# Mutating a nanobody against a DUF2239 protein

The starting design is a 118-residue nanobody (VHH) directed at a DUF2239 domain-containing protein from Pseudomonadota. Nothing here is measured: all structures and effects on binding come from computation.

Target sequence: MNDPLKAPHALFEGSWLLVRGELRDVVREAVARAGTGADGRPLLLLDDRSGQSVDLDLRGDAAQVLERLRARFPPADAAAVPATRERGRPRLGVVAREVTLLPRHWEWLAAQPGGASAALRRLVEQARRADDGAGDLRQRREAQYRAMLALAGDLPGFEDASRALFAGDAAGFAAHLRQWPGDVGNYLASLSANDAG

Starting nanobody: EVQLQESGGGLVQAGGSLRLSCAASGSTFSDNTVGWYRQAPGKQREVVAVISSNGDTYYVDSVKGRFTISRDNAKNTVYLQMNSLKPEDTAVYYCNVRLFRRGYRDEWGKGTLVTVSS

Computed backbone of the complex, before any changes:
Amino acid sequence: MNDPLKAPHALFEGSWLLVRGELRDVVREAVARAGTGADGRPLLLLDDRSGQSVDLDLRGDAAQVLERLRARFPPADAAAVPATRERGRPRLGVVAREVTLLPRHWEWLAAQPGGASAALRRLVEQARRADDGAGDLRQRREAQYRAMLALAGDLPGFEDASRALFAGDAAGFAAHLRQWPGDVGNYLASLSANDAG
Amino acid sequence: EVQLQESGGGLVQAGGSLRLSCAASGSTFSDNTVGWYRQAPGKQREVVAVISSNGDTYYVDSVKGRFTISRDNAKNTVYLQMNSLKPEDTAVYYCNVRLFRRGYRDEWGKGTLVTVSS
């Protein structure tokens, strides 16, 4: 993740989705709603990928809030090792691309039979053969559960919906989601592994 | 994709009524939150009223008791009945559908102007 302020987030007021999009834009909306002071209803800011709520200090204007929020993340450029997509020459049968690994990883790869490139191809092929549908499905279900707990934890049917989610019962899960108020059900359905459109 | 067509805007005297309509083509409202937003000159677009797929409604405080949102899923249409109109209601009114399938996105109509004169 190169820029955490571009990560997808959702802002809720009660059961209603106010805005969904990049964190920077969602924070601007949260500040605007607090600044107009309509009723001070609690706002819930969720990270779409992790399902975690983000606790914001909304004092001041949007620039001040974003600066405080940015300070909680490492700089985006420092988190990414520079990589050029144009490095190297194409060869028959293989395509050169630049990748970054830890120095100890490069040392180990270079010592392998055939050198680093051959070893890396071998490892990737082995991983592809072993990774038959494993993905990060478990992590996505856990993120969905966290969002569900935050939005629907006190709503009727929460425990049954949770059981359906982890059992992979897509039809049962969808049926429970449709019972929930406002945008809660549709939002949670959009985070489902089965909604990977 | 979804195409949204608003109608029913126009000029009305304060205290009067208008009914806005928004019809969708290319897709269905039935599983989605639909609603109305407005933007007055020099201001940000704000929610006016929304109605969820299961019939729950939300209204901004300034229109509660005066505006009523409804939907007709068979006609793929959402309505906004606006009563007791005030000059402060003058704005371009936009229809919106929140599409949750295949990732999140909002689809917007082109807007219809409502002008309330005193």
């Amino acid at each position: 993740m190169n820029d955490p302020l571009k990560a997808p987030h959702a802002l809720f007021e009660g059961s209603w989705l106010l805005v969904r999009g990049e964190l920077r834009d969602v924070v601007r909306e949260a500040v605007a709603r607090a600044g107009t002071g309509a009723d001070g209803r609690p706002l819930l800011l969720l990270d779409d990928r992790s399902g975690q709520s983000v606790d914001l200090d909304l004092r001041g204007d949007a620039a001040q809030v974003l600066e405080r929020l940015r300070a909680r993340f490492p700089p985006a450029d420092a988190a990414a090792v520079p990589a050029t997509r144009e490095r190297g020459r194409p060869r028959l049968g293989v395509v050169a691309r630049e990748v970054t690994l830890l120095p100890r990883h490069w040392e180990w790869l270079a010592a392998q039979p055939g050198g680093a490139s051959a070893a890396l191809r071998r490892l990737v092929e082995q991983a592809r053969r072993a990774d038959d549908g494993a993905g990060d499905l478990r992590q996505r279900r856990e993120a969905q559960y966290r969002a569900m707990l935050a939005l629907a934890g006190d709503l009727p049917g929460f425990e049954d919906a949770s059981r359906a989610l982890f059992a992979g019962d897509a039809a049962g899960f969808a049926a429970h989601l449709r019972q929930w108020p406002g945008d809660v059900g549709n939002y949670l359905a959009s985070l489902s592994a089965n909604d990977a459109g | 994709e979804v195409q949204l067509q608003e109608s029913g805007g126009g000029l009305v005297q304060a205290g009067g009524s208008l009914r806005l309509s928004c019809a969708a083509s290319g897709s269905t409202f039935s599983d989605n939150t639909v609603g109305w937003y407005r933007q007055a000159p020099g201001k940000q677009r704000e929610v006016v009223a929304v109605i969820s797929s299961n019939g729950d409604t939300y209204y901004v405080d300034s229109v509660k008791g005066r505006f009523t949102i409804s939907r007709d899923n068979a006609k793929n249409t959402v309505y906004l009945q606006m009563n007791s109109l005030k000059p402060e209601d003058t704005a371009v009114y936009y229809c919106n559908v929140r599409l949750f399938r295949r990732g999140y996105r909002d689809e917007w109509g082109k807007g219809t102007l409502v002008t309330v004169s005193s």

Numbering runs sequentially along each chain rather than following an antibody scheme.

The nanobody sits across a target strand carrying Trp16, Leu17 and Leu18 and a neighbouring helix carrying Asp183, Asn186 and Tyr187. Its CDR2 gathers around target Trp16, CDR3 bridges strand and helix, and CDR1 reaches the helix. Each variant is made from the current lead, the best design so far, and compared with it.

## Variant 1

The Ser52→Ile, Thr57→Ser, Arg98→Gln and Phe100→Ile variant is predicted to bind far less strongly than the starting design. No reliable pose emerges. Binder Arg98 normally hydrogen-bonds to the backbone of target Leu17 and Leu18 and forms a salt bridge with Asp183, which neutral glutamine cannot make. Isoleucine also adds bulk at position 52, against target Trp16 and Gly182, so the cause may be shared.

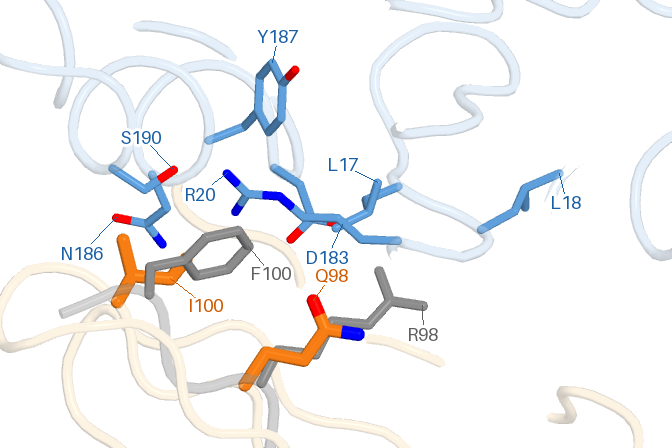
Phe100→Ile and Arg98→Gln laid onto the earlier pose near target Leu17 and Asp183, with old side chains gray, new ones orange and target residues blue. Each close-up shows one of several predicted models, with close polar atoms joined by dashes; the description keeps to bonds found in a majority of the models.

## Variant 2

With Asn54→Asp, Tyr58→Trp, Arg102→Asn and Tyr104→Val, the modelled interaction is greatly weakened. The nanobody cannot be placed with confidence. In the lead, its Tyr58 rests on target Trp16 and its Tyr104 on Leu17 and Arg20. A larger ring may crowd the first site, while valine may fall short of the second.

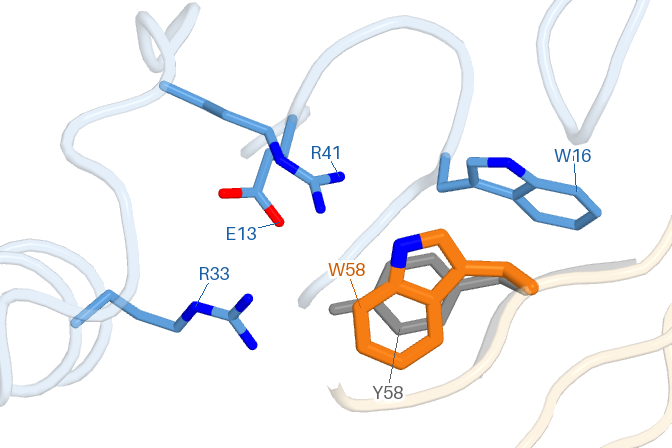
Tyr58→Trp laid onto the earlier pose beside target Glu13, Trp16 and Arg33.

## Variant 3

Introducing Thr33→Lys sharply lowers predicted affinity. The binding pose becomes uncertain. This CDR1 threonine sits against target Asp183 and hydrogen-bonds to it. Lysine offers the complementary charge, but is probably too long for such a close contact.

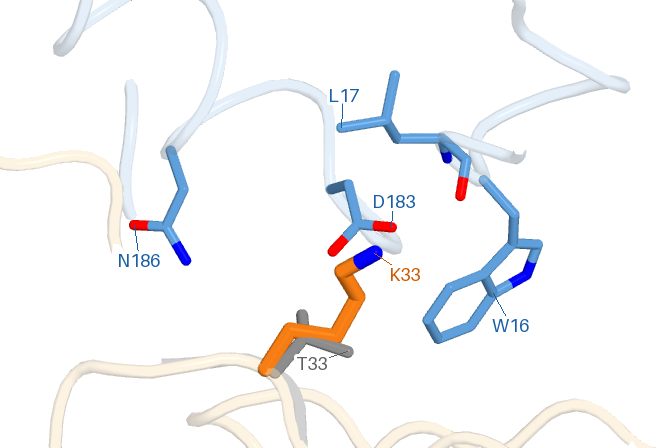
Thr33→Lys laid onto the earlier pose near target Asp183 and Asn186.

## Variant 4

The Thr33→Phe, Arg98→His, Phe100→Gln and Arg102→Thr variant is expected to bind much more weakly than the current lead. It has no dependable pose. Both binder partners for hydrogen bonding or charge pairing with target Asp183 are replaced: phenylalanine lacks Thr33's hydroxyl, and histidine is shorter than Arg98 and mostly neutral.

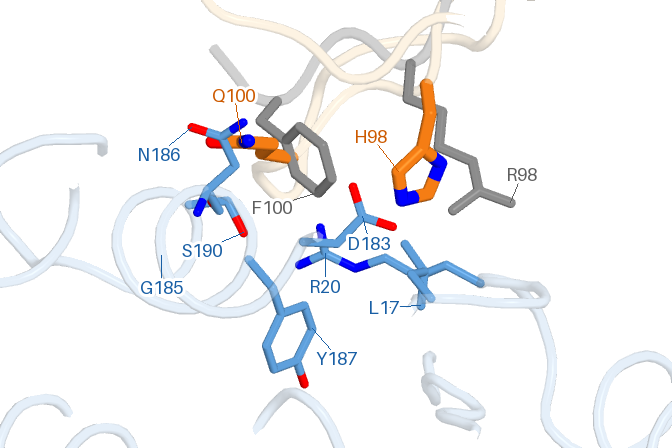
Phe100→Gln and Arg98→His laid onto the earlier pose near target Leu17, Asp183 and Asn186.

## Variant 5

In the Phe100→Leu variant, the computed interaction is severely weakened. This mutation alone leaves the pose in doubt. The CDR3 ring lies against target Leu17, Asp183, Asn186 and Tyr187, spanning strand and helix. Leucine is also hydrophobic, which suggests that the ring's size and flat shape matter.

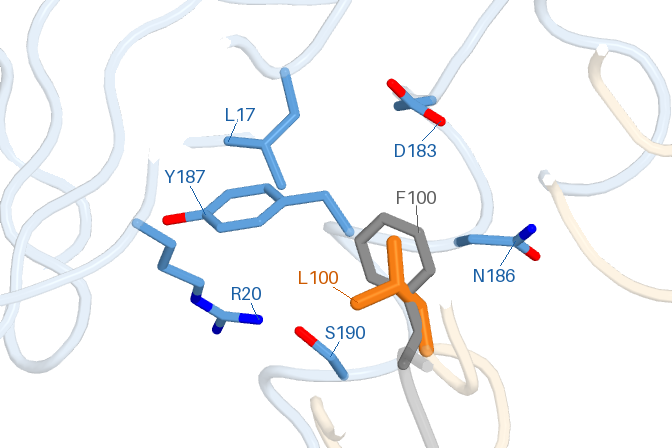
Phe100→Leu beside target Leu17, Asp183, Asn186 and Tyr187.

## Variant 6

Introducing Asp56→Glu, Thr57→Pro, Tyr58→Trp and Phe100→Tyr lowers predicted affinity steeply. No trustworthy complex results. Proline could distort CDR2 between two residues that rest on target Trp16, and tyrosine adds a hydroxyl to the closely surrounded ring at binder position 100. These effects cannot be separated.

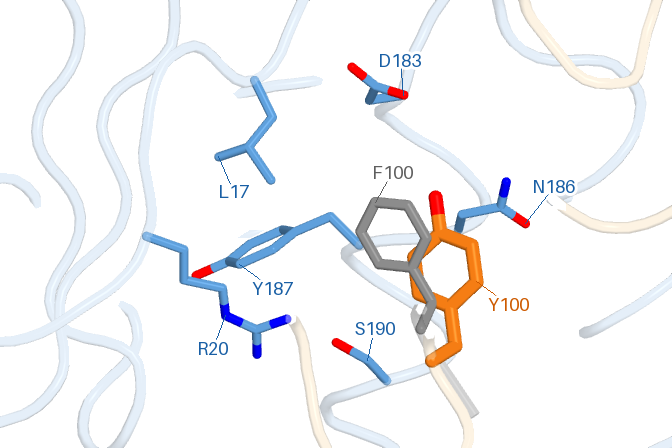
Phe100→Tyr laid onto the earlier pose near target Leu17, Asn186 and Tyr187.

## Variant 7

The Tyr58→Leu, Arg98→Lys and Phe100→Arg variant appears, by prediction, to bind far less strongly. Its placement is unresolved. Two aromatic contacts are replaced, and although lysine keeps the charge at binder position 98, it may not reach both target Asp183 and the strand backbone as arginine's broad tip does.

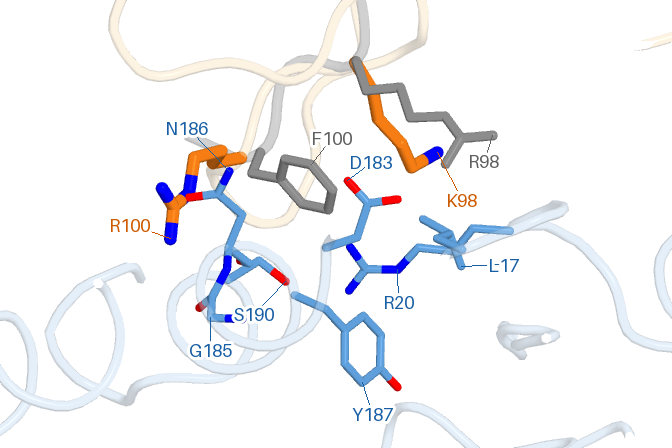
Phe100→Arg and Arg98→Lys laid onto the earlier pose near target Leu17 and Asp183.

## Variant 8

In the Leu99→Pro variant, the predicted interaction is strengthened, making it the current lead. Neither residue holds a steady target contact, so proline probably acts through the shape of CDR3. The backbone of binder Phe100 gains hydrogen bonds to target Arg20 and Ser190, while binder Tyr104 leaves Leu17 and Arg20.

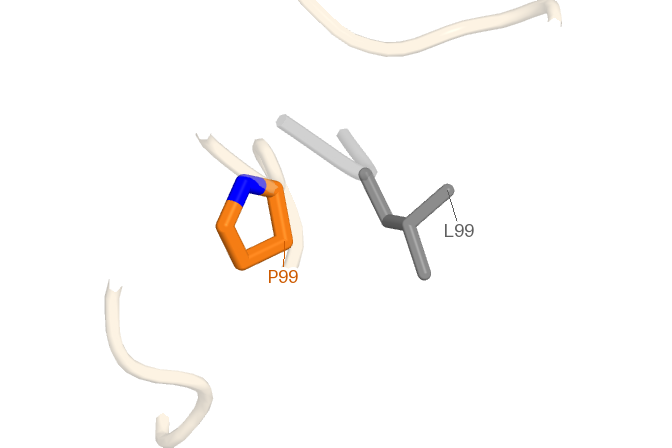
Leu99→Pro, with no target residue close enough to draw.

## Variant 9

Introducing Asp31→Asn, Thr33→Asp, Arg98→Lys and Phe100→Val greatly lowers computed affinity. The pose is no longer well defined. Aspartate at binder position 33 would face target Asp183, plausibly replacing a hydrogen bond with repulsion, and valine offers much less surface than the Phe100 ring.

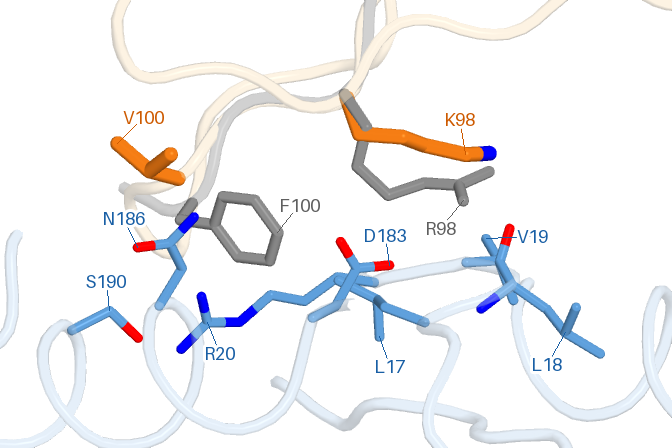
Phe100→Val and Arg98→Lys laid onto the earlier pose near target Leu17, Arg20 and Asp183.

## Variant 10

The Asp56→Glu, Arg98→Ser and Phe100→Leu variant is predicted to bind far more weakly than the current lead. No convincing pose is found. Serine is probably too short to inherit binder Arg98's bonds to the target strand, and Phe100→Leu is already damaging alone in variant 5. Little can be concluded about Asp56→Glu.

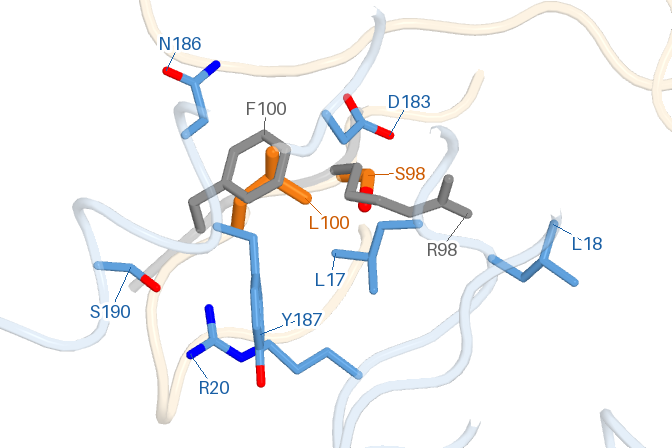
Phe100→Leu and Arg98→Ser laid onto the earlier pose near target Leu17, Leu18 and Asp183.

## Variant 11

With Thr28→Ile, Pro99→Ile and Arg101→Tyr, the modelled interaction is strengthened, and all three mutations are carried forward. None of the new side chains steadily touches the target. Binder Tyr104 returns to target Leu17 and Arg20, but hydrogen bonds are lost from binder Ser53 to target Asn186, from Arg98 to Leu18 and from Phe100 to Arg20. This exchange does not clearly explain the gain.

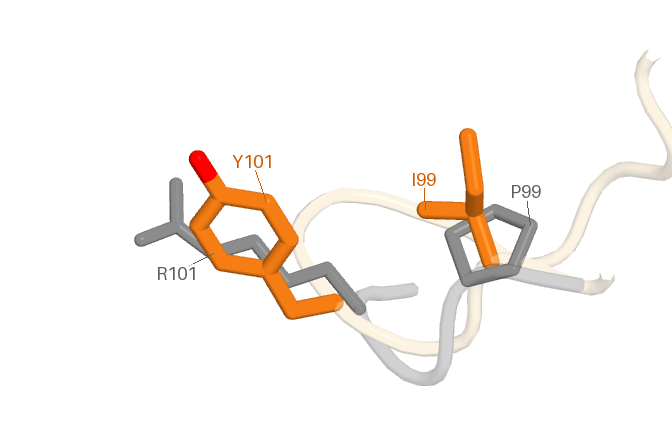
Arg101→Tyr and Pro99→Ile, with the old binder laid onto the new pose and no target residue close enough to draw.

## Variant 12

Introducing Ile99→Pro lowers predicted affinity, so the lead keeps isoleucine. Proline only grazes target Leu17, and binder Tyr104 loses its hold on that residue. Tyr104 also withdraws in variant 8, where proline helps, so the value of proline seems to depend on what it replaces and on the surrounding sequence.

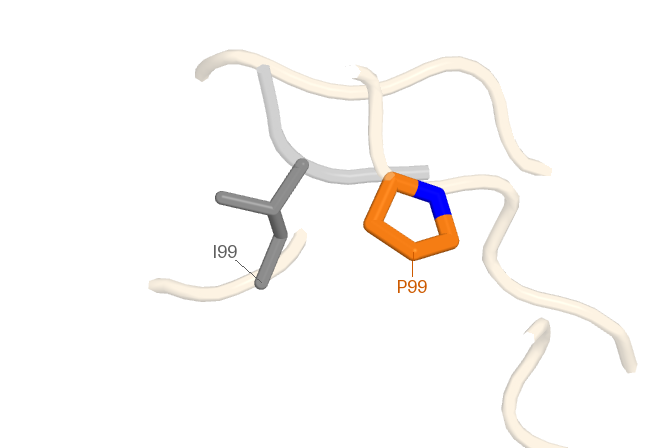
Ile99→Pro, with no target residue near enough to show.

## Variant 13

The Asp56→Asn, Thr57→Arg, Tyr58→Thr and Gly103→Ser variant is expected to bind much less strongly. Its position on the target is uncertain. Binder Asp56 normally lies on target Trp16 and Pro181 and hydrogen-bonds to the Gly182 backbone. Removing its charge along with the neighbouring Tyr58 ring may loosen CDR2.

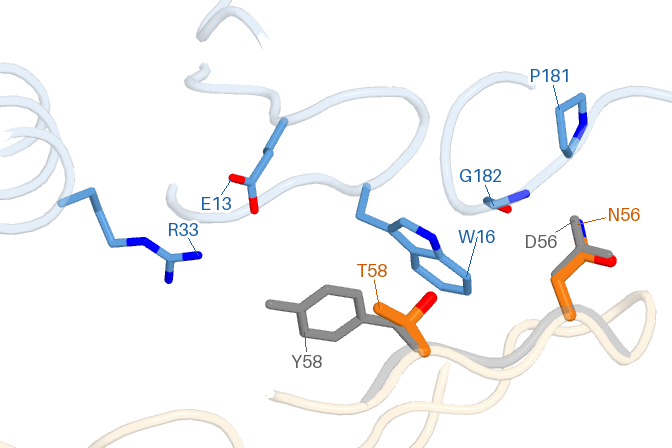
Asp56→Asn and Tyr58→Thr laid onto the earlier pose near target Trp16, Pro181 and Gly182.

## Variant 14

In the Ser53→Asp, Arg98→Leu and Tyr104→Arg variant, the computed interaction is drastically weakened. No reliable pose remains. Leucine can reproduce neither binder Arg98's salt bridge with target Asp183 nor its hydrogen bond to Leu17. Arginine at binder position 104 would also bring like charge toward target Arg20.

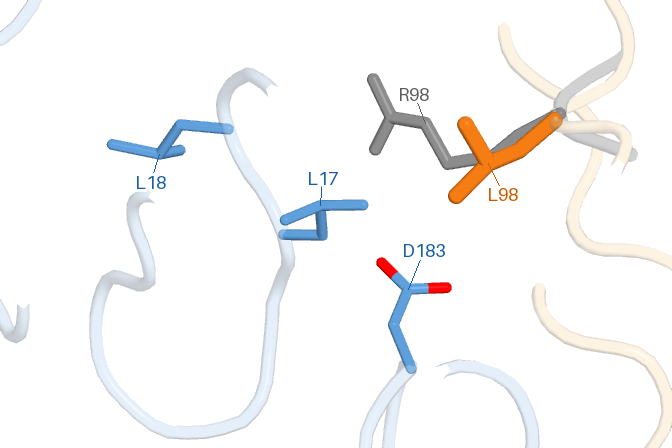
Arg98→Leu laid onto the earlier pose beside target Leu17, Leu18 and Asp183.

## Variant 15

Introducing Val34→Met, Asp56→Glu, Ile99→Pro and Arg102→Ser raises predicted affinity, and this variant becomes the current lead. Binder Glu56 keeps aspartate's contacts with target Trp16, Pro181 and Gly182. Met34 makes no steady contact, while Pro99 and Ser102 only brush the target.

The pose shifts, however. Binder Asp31 trades its bond to target Asn186 for a salt bridge with Arg178, Thr33 gains a hydrogen bond to Asn186, and framework Tyr37 bonds to the Leu18 backbone. Binder Phe100 now lies among target Ala174, Leu177, Arg178, Gly185, Asn186 and Ala189. Binder Ser52 leaves target Gly182, and Asn54 releases Trp180. The new seating may explain the gain, but no single mutation can be credited.

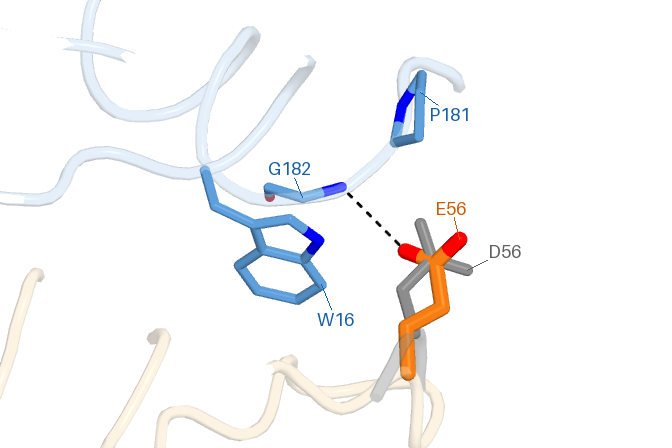
Asp56→Glu beside target Trp16, Pro181 and Gly182.

## Variant 16

The Asp31→Ser, Glu56→Thr, Arg98→Ser and Gly103→Arg variant is predicted to bind far less strongly than the current lead. It cannot be placed reliably. The serines remove the charges that pair with target Arg178 and Asp183. Arginine may also crowd the spot where binder Gly103 and target Ser190 bond backbone to backbone.

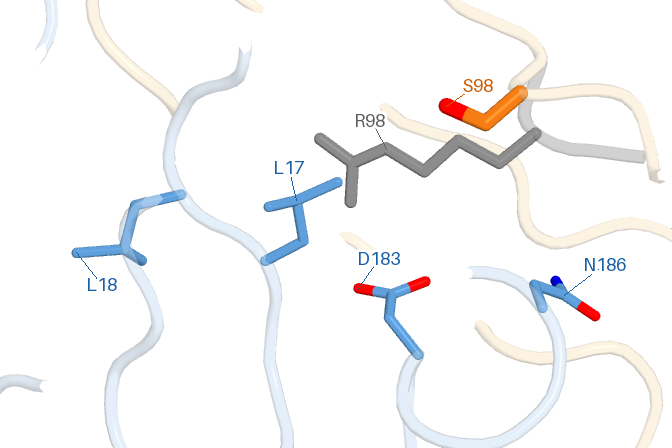
Arg98→Ser laid onto the earlier pose near target Leu17, Asp183 and Asn186.

## Variant 17

With Thr33→Asp, Ser52→Gly, Tyr58→Asn and Phe100→Val, the modelled interaction is greatly weakened. The pose is left in doubt. In the lead, binder Tyr58 rests on target Trp16 and Leu18 and hydrogen-bonds to Glu13 and Arg33, a span asparagine is unlikely to cover. The other mutations shrink contacts with Trp16 and the helices and set an acid against Asp183.

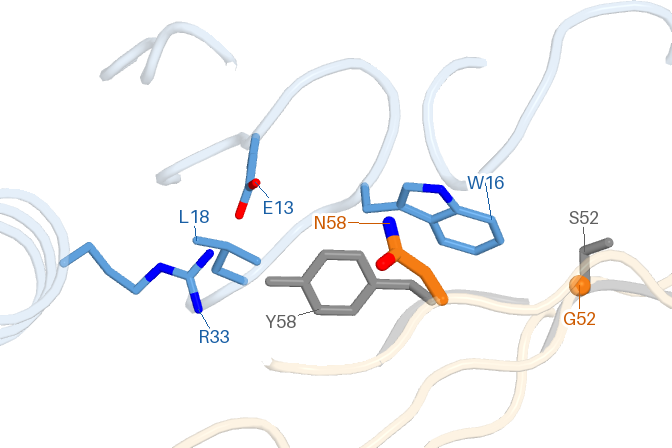
Tyr58→Asn and Ser52→Gly laid onto the earlier pose near target Glu13, Trp16 and Arg33.

## Variant 18

Introducing Thr33→Asp, Ser52→Gly, Tyr58→Phe and Tyr104→Leu sharply lowers predicted affinity. No dependable pose emerges. Phenylalanine keeps the ring at binder position 58 but lacks the hydroxyl for target Glu13 and Arg33. That loss is not isolated, since aspartate would again face target Asp183 and leucine replaces a ring lying on Asn186 and Ser190.

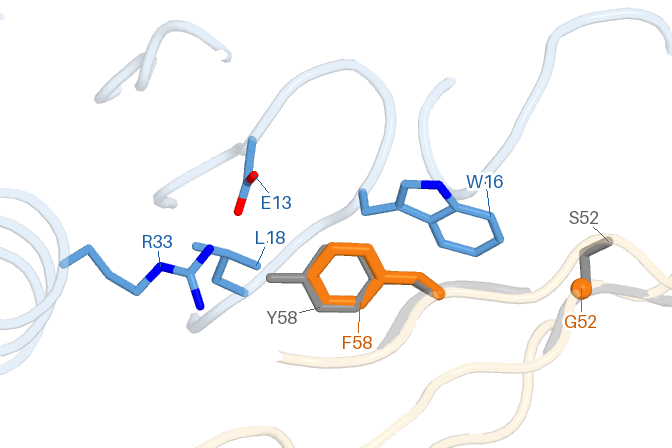
Tyr58→Phe and Ser52→Gly laid onto the earlier pose near target Glu13, Trp16 and Arg33.

## The resulting design

Variant 15 is the best overall, with a confidently modelled interface and much stronger predicted binding than the start. It carries Thr28→Ile, Val34→Met, Asp56→Glu, Leu99→Pro, Arg101→Tyr and Arg102→Ser.

Final nanobody: EVQLQESGGGLVQAGGSLRLSCAASGSIFSDNTMGWYRQAPGKQREVVAVISSNGETYYVDSVKGRFTISRDNAKNTVYLQMNSLKPEDTAVYYCNVRPFYSGYRDEWGKGTLVTVSS

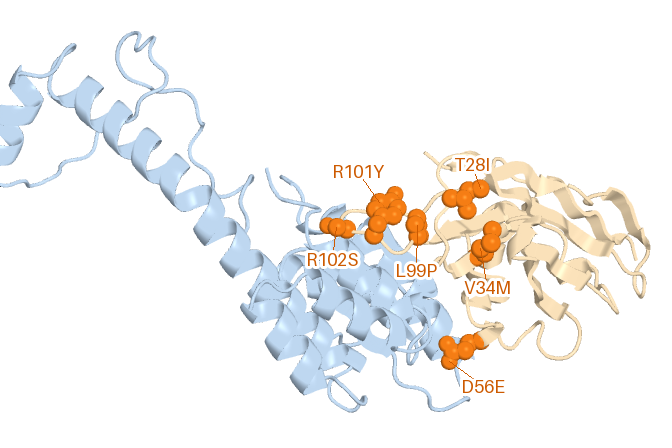
The whole final complex, with the target pale blue, the binder pale orange and side chains that differ from the start as orange spheres.

## What this target wants

The predictions favor a binder that holds the target's Trp16 strand and Asp183 helix together. The clearest needs, supported by single mutations, are a small hydrogen-bonding threonine at binder position 33, against target Asp183, and a broad phenylalanine ring at 100. Arg98, linking Asp183 to the strand backbone, also appears important, although it is only ever changed alongside other residues.

Around target Trp16, the favored designs keep a small serine at 52, an acidic residue at 56 and tyrosine at 58. In the final pose, binder Asp31 complements target Arg178, while Gly103 and Tyr104 fit against Ser190.

The predictions argue against bulk or charge at 33, replacing Arg98 or Phe100, and stripping aromatic rings from the interface. Their gains come with changes mostly at positions that have little direct contact, especially 99, 101 and 102 in CDR3, and these are best judged in the context of the whole loop.